The target was a DUF4440 domain-containing protein.

Target sequence: MDGQEDSVRAAIAGEIRLLDREVRSSAVLMDQLMDPEFTEIGASGRLWDRASLVAALSEDPDPSTVPITVSDMEGELLAPGIVHLTYVSDDNGRRARRSSIWRRSEQGWRLYFHQGTLSSH

Starting minibinder: SPSAEELVKLAEDLFSELFKKYDENADSSIKEEAKEALKEFVEEIKKDPTAEGLKKYLKEHGVKTEPSDTAETLVRKMVSYIIFYYIIN

This is the structural model for those sequences.
């Protein structure tokens, strides 16, 4: 099934790019990967929109050298142009279960919604 | 070069600024973890306020350092790291 596998693969690739600290610190790259209507509920419970998250990540860059790692990545095409991803992230021992909705636009796949929930505590 | 007292004030002032900027709706237990991490760092500054000592501390926590870092920039980096680790990420 080329359509579903291609869609899920594209969303996963985008999610992995958004976990790269160099990408996360670039307002230009973040704007390219994020849906205009993007919102997020952060693992700490903080609500973000596109403008506020891009500003936080680019104005106060995260100085960590430890890559964020991913496990248990799963993706599903819920409808044409809508992919749901779930996975576990680990940031220097701080683990979270994550859920993302990717939406297709004229410019490609973009992150529409993300939520993280701290785990193992 | 800055004294331990000056570096502690810098750390506490910057933490307060960033904490206020980003702590909205964060869980209270997460906020307390961030404050405890700051206390631990402040004790390190008091123990060894030199750029060399602070670089060692930052590296042990997975925080990037540069040859051009000063004690002041290292303090700012560590405080920023604490906010990201506990509050933003």
């Amino acid at each position: 099934m080329d359509g579903q596998e291609d869609s899920v693969r594209a969303a996963i690739a985008g999610e992995i790019r958004l976990l790269d600290r160099e990408v996360r610190s670039s307002a230009v790259l973040m704007d390219q990967l994020m849906d205009p209507e993007f919102t997020e509920i952060g693992a700490s419970g903080r609500l973000w929109d596109r403008a506020s998250l891009v500003a936080a990540l680019s104005e106060d860059p995260d100085p960590s050298t430890v890559p964020i790692t991913v496990s248990d990545m799963e993706g599903e095409l819920l409808a044409p142009g809508i992919v749901h991803l779930t996975y576990v992230s680990d940031d220097n021992g701080r683990r979270a279960r994550r859920s993302s909705i990717w939406r297709r636009s004229e410019q490609g796949w973009r992150l529409y919604f993300h939520q993280g929930t701290l785990s193992s505590h | 070069s800055p004294s331990a007292e000056e570096l502690v004030k810098l750390a506490e002032d910057l933490f307060s600024e960033l904490f206020k900027k980003y702590d909205e709706n964060a869980d209270s237990s997460i906020k307390e973890e961030a404050k405890e991490a700051l206390k631990e760092f402040v004790e390190e500054i008091k123990k060894d306020p030199t750029a060399e000592g602070l670089k060692k501390y930052l590296k042990e926590h997975g925080v990037k350092t540069e040859p051009s870092d000063t004690a002041e920039t290292l303090v700012r980096k560590m405080v920023s790291y604490i906010i990201f680790y506990y509050i933003i990420n």

All structures and outcomes below were computed, not measured in the laboratory.

## Design 1: N25Y+G62L

Two loop substitutions, N25Y+G62L, made predicted binding weaker. Binder N25 had only grazed target S44, G45 and R46, while the G62 backbone had hydrogen-bonded to target T65. Leucine may have disfavored a loop shape open to glycine, but the variant could not be placed reliably, and neither substitution was tested alone. The starting design remained the template.

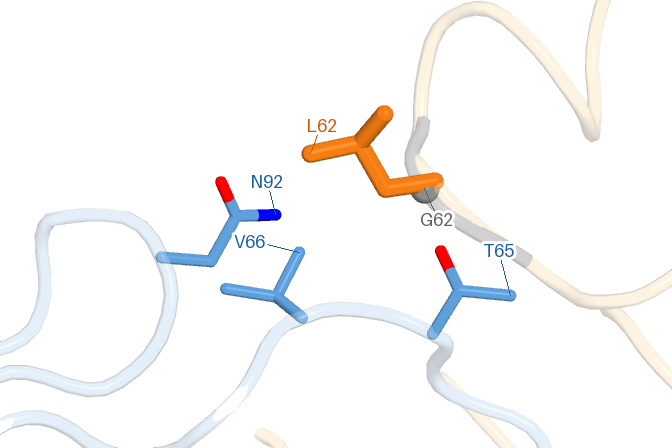
G62L beside target T65, V66 and N92, with the old side chain in gray, the new in orange and target residues in blue. Here and below, any dashes link polar atoms that lie close in one sampled model; the text follows the consensus of the predictions, so the two can differ.

## Design 2: F84N

With F84N, in helix 4, computed binding went up sharply. Phenylalanine had rested against target L57, D60, P61 and D62. Asparagine kept the D62 contact and hydrogen-bonded to the D60 backbone, while binder S80 gained a bond to the backbone of target P61. This acidic loop probably suited a compact hydrogen-bond donor better than a large hydrophobic ring. The design became the template.

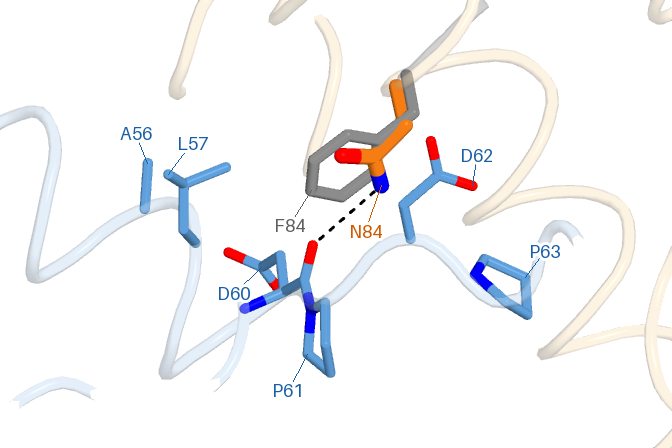
F84N beside target A56, L57 and D60 through P63.

## Design 3: V63F+Y81M

The V63F+Y81M design was expected to be a much weaker binder. Binder V63, in a loop, and Y81, in helix 4, had both touched target P63; the tyrosine also met target S64 and hydrogen-bonded to N92. No dependable complex emerged, so crowding by phenylalanine and loss of the tyrosine's ring and hydroxyl remained possible explanations.

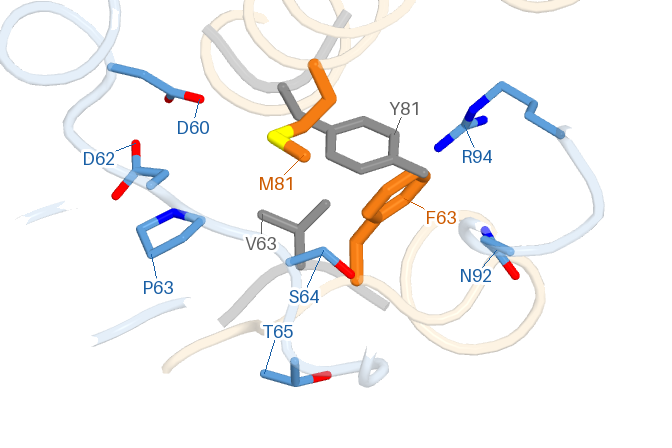
V63F+Y81M near target P63, S64 and N92.

## Design 4: I88H

Computed binding went down with I88H, in helix 4. Isoleucine had lain against target W48. Histidine kept that contact and added target A56, and binder N89 gained backbone hydrogen bonds to target A43 and S44. These gains did not explain the decline, although the surface by the tryptophan may prefer a nonpolar partner.

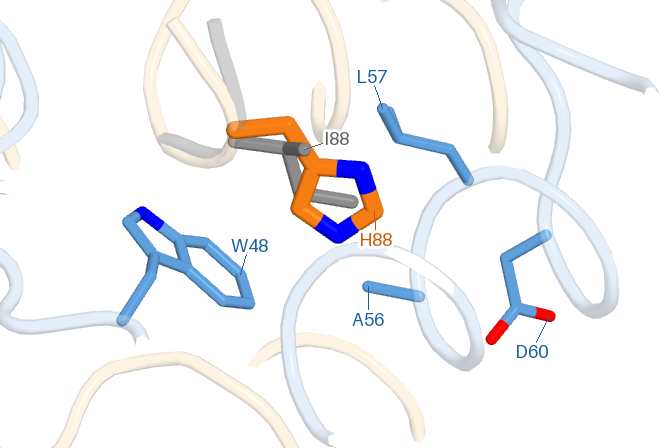
I88H beside target W48, A56, L57 and D60.

## Design 5: N25G+K77R

Predicted binding was stronger with N25G+K77R. In helix 4, arginine settled against target P63, which lysine had only brushed. Glycine remained at the interface's edge, but its flexibility may have helped neighboring E24 form a new backbone hydrogen bond to target R46. Binder K64 lost its contact with target T65, and S80 its bond to target P61. The substitutions could not be credited separately, and both entered the template.

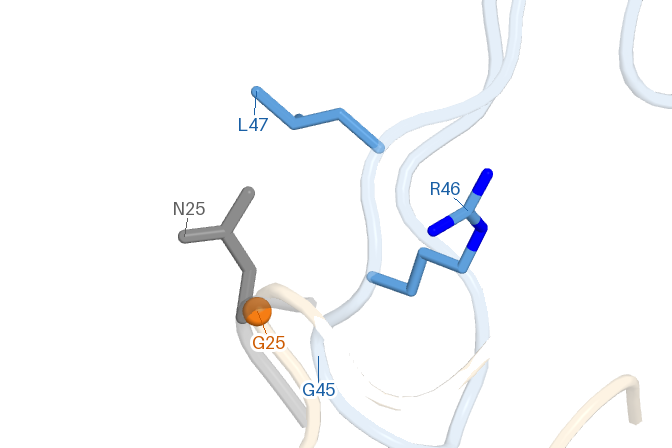
N25G beside target G45, R46 and L47.

## Design 6: Y85F

Y85F, in helix 4, left computed binding about the same. Tyrosine had contacted and hydrogen-bonded to target N92 and R94, whereas phenylalanine simply leaned on target D91 and R94. The hydroxyl therefore appeared dispensable, though the template kept Y85.

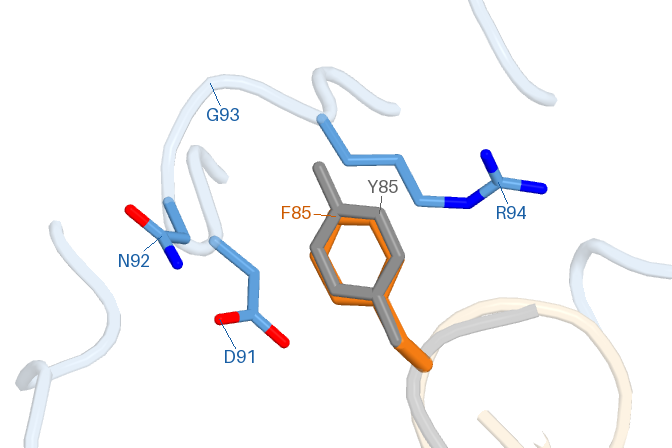
Y85F beside target D91, N92, G93 and R94.

## Design 7: D27P

The loop substitution D27P made little difference to predicted binding and was not retained. Proline, which lacks an amide hydrogen, lost the backbone hydrogen bond to target S44. Binder E24 meanwhile exchanged its backbone bond to target R46 for a salt bridge, perhaps compensating.

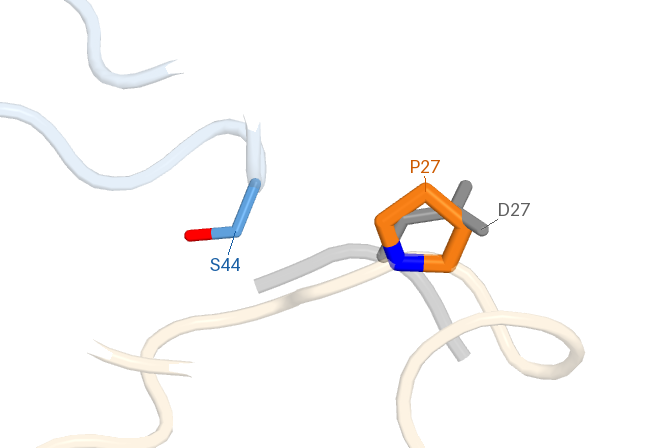
D27P beside target S44.

## Design 8: S80I

With S80I, in helix 4, the design was expected to bind about as well as the template. Serine had skimmed target P61 and P63, and the larger isoleucine reached target D60. That contact alone brought no evident benefit, and the template was unchanged.

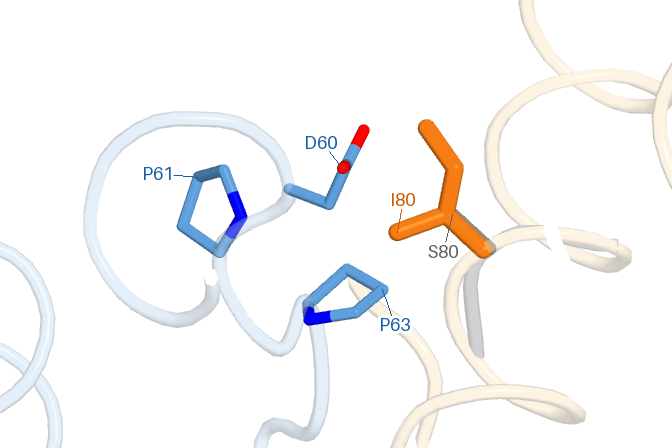
S80I beside target D60, P61 and P63.

## Design 9: N84K

N84K made predicted binding weaker. Lysine kept the hydrogen bond to the backbone of target D60 and added one to that of A56. However, D60 lost its salt bridge with binder K21 and its hydrogen bond and packing with binder Y22. Despite a charge suited to the acidic loop, the long side chain apparently disturbed these helix 1 interactions.

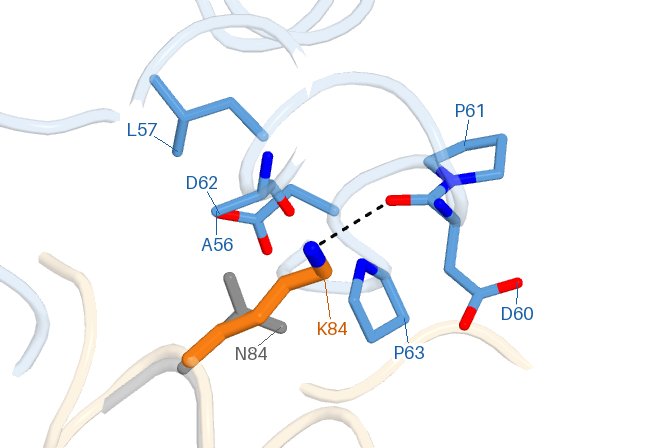
N84K among target A56, L57 and D60 through P63.

## Design 10: E33A

Computed binding held roughly steady with E33A, in helix 2. Alanine gave up the salt bridge to target R94, which gained a hydrogen bond to the backbone of binder N89. The bridge thus seemed nonessential, although E33 stayed in the template.

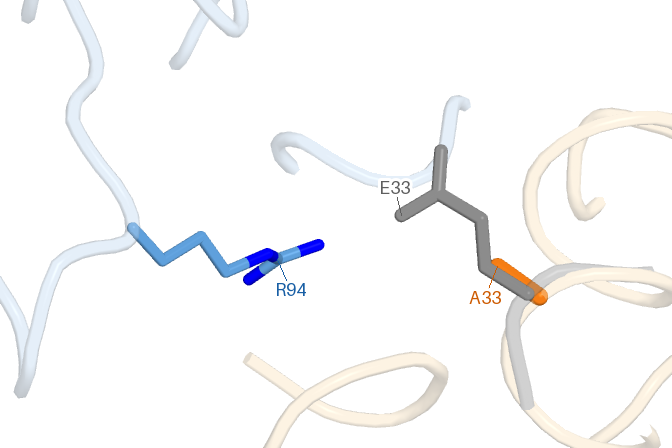
E33A near target R94.

## Design 11: D23S+S80I

The D23S+S80I design was expected to be a stronger binder. Loop residue D23 had made no lasting contact; serine lightly touched target R46, and I80 again met target D60. Binder Y85 and N89 gained contacts with target D91, and I88 with target A56, while E24 lost its bond to target R46. Since S80I alone had been neutral, the gain pointed to D23S, by itself or together with isoleucine, perhaps through a small shift in the binder's seating. Both were carried forward.

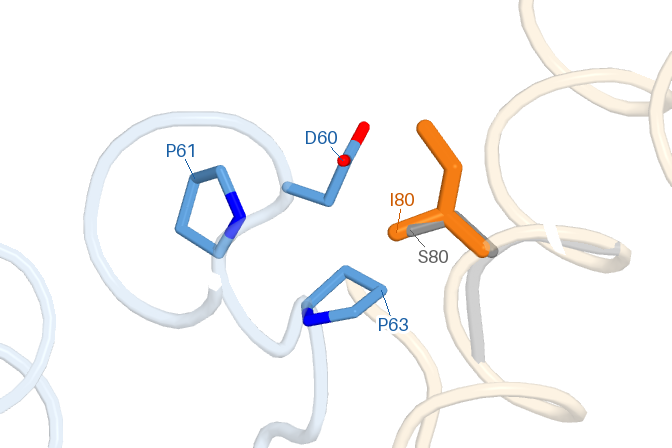
S80I with target D60, P61 and P63.

## Design 12: A26L+I87K

Computed binding went down steeply with A26L+I87K. Binder A26, in a loop, had nestled against target S44, to which the backbone of I87, in helix 4, was hydrogen-bonded. Added bulk or charge may have fitted poorly there, but the variant's placement was too uncertain to tell.

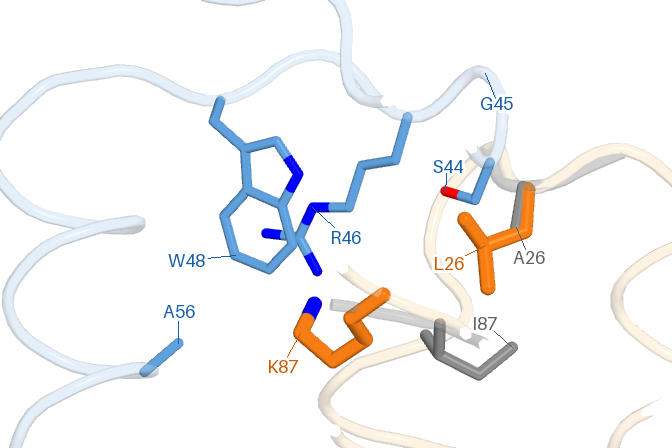
A26L+I87K superimposed on the template's pose, near target S44, G45, R46, W48 and A56.

## Design 13: E33D+I80F

Predicted binding was far weaker with E33D+I80F. The shorter aspartate lost the salt bridge to target R94, while phenylalanine spread across target E59, D60 and P61. Binder Y22 switched from target D60 to E59, and K21 lost its bridge to D60. Because E33A had been tolerated and design 9 showed similar losses at D60, phenylalanine was the likelier cause, though it was not tested alone.

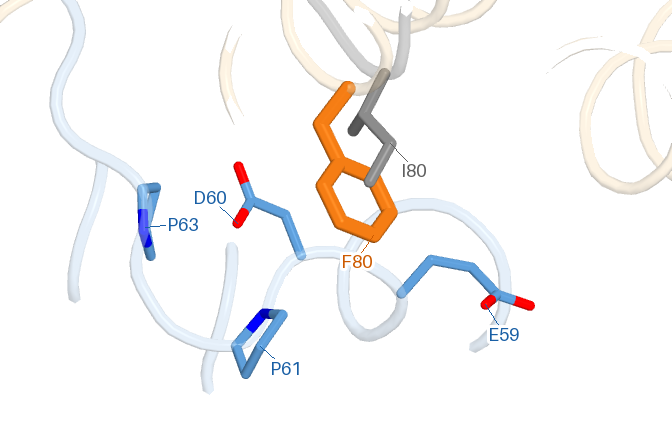
I80F beside target E59, D60, P61 and P63.

## Design 14: K64R+N84H

K64R+N84H left predicted binding essentially unchanged and was not adopted. Arginine preserved the binder loop's backbone hydrogen bond to target P63. Histidine, like asparagine, bonded to the backbone of target D60, and it added a bond to that of D62, while binder I88 lost touch with target A56. Position 84 thus seemed able to accept a polar ring.

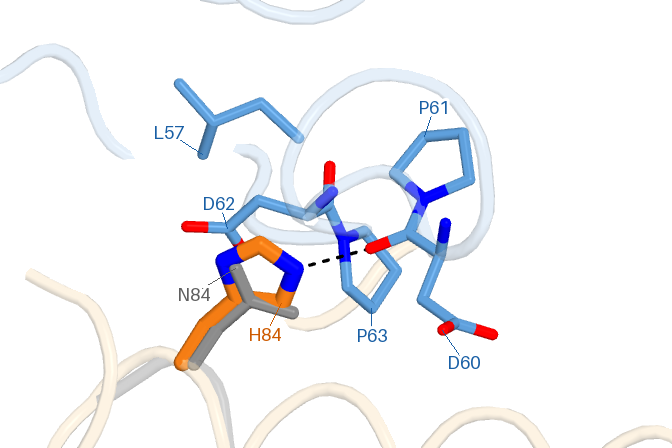
N84H beside target L57 and D60 through P63.

## Design 15: N84K+Y86D

Combining N84K+Y86D in helix 4 sent computed binding far down. Lysine again bonded to the backbones of target A56 and D60. Tyrosine had lain against target R94, which aspartate scarcely reached despite its complementary charge. The drop exceeded that for N84K alone on an earlier template, suggesting that the ring's packing mattered too.

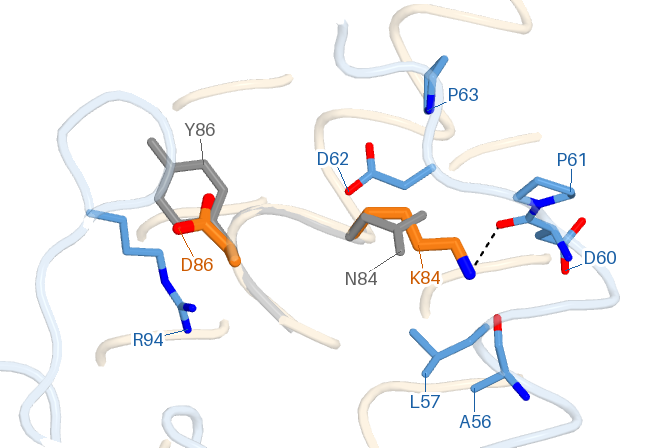
N84K+Y86D near target A56, D60, D62 and R94.

## Design 16: R77L

With R77L, computed binding stayed about level, and the template kept arginine. Both side chains rested on target P63, so this contact probably depended more on aliphatic carbons than on charge.

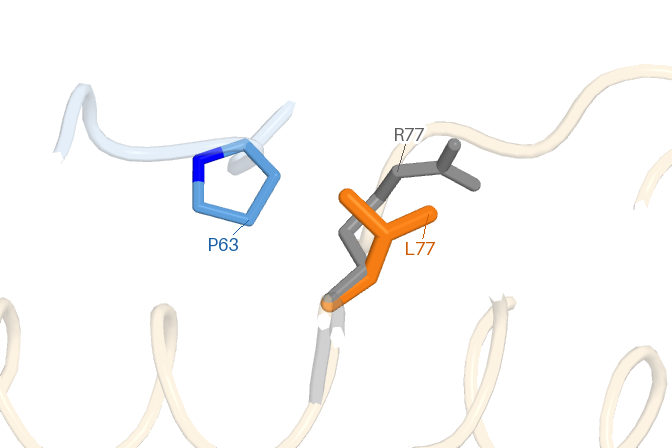
R77L beside target P63.

## What the target wants from a binder

The best design was design 11, carrying D23S+N25G+K77R+S80I+F84N. Its complex was modelled with confidence, and its predicted binding was far stronger than that of the start.

Final sequence: SPSAEELVKLAEDLFSELFKKYSEGADSSIKEEAKEALKEFVEEIKKDPTAEGLKKYLKEHGVKTEPSDTAETLVRRMVIYIINYYIIN

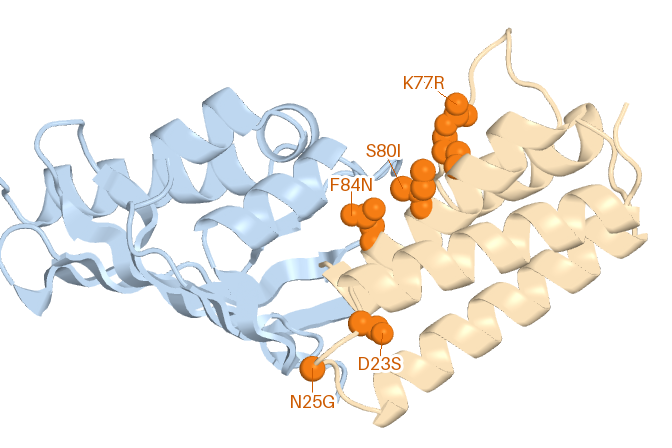
The final complex, with the target in pale blue, the binder in pale orange and side chains that differ from the start as orange spheres.

The predictions favored a binder that laid helix 4 along the target's D60–P63 loop while binder K21 and Y22 held on to D60. The clearest preference was for a compact polar side chain at binder position 84: asparagine, or possibly histidine. Arginine or leucine served at 77, serine or isoleucine at 80, and isoleucine at 88 against target W48. Aromatic rings at 85 and 86 covered target R94. Small loop residues at 23 and 25 were also favored, though each was tested only in a pair.

The predictions disfavored phenylalanine or lysine at 84, histidine at 88, and changes that separated K21 and Y22 from target D60, even when other contacts were gained. Paired substitutions argued, less specifically, against phenylalanine at 80, aspartate at 86, and disturbing binder A26 and I87 beside target S44, or binder G62, V63 and Y81 along target P63–T65.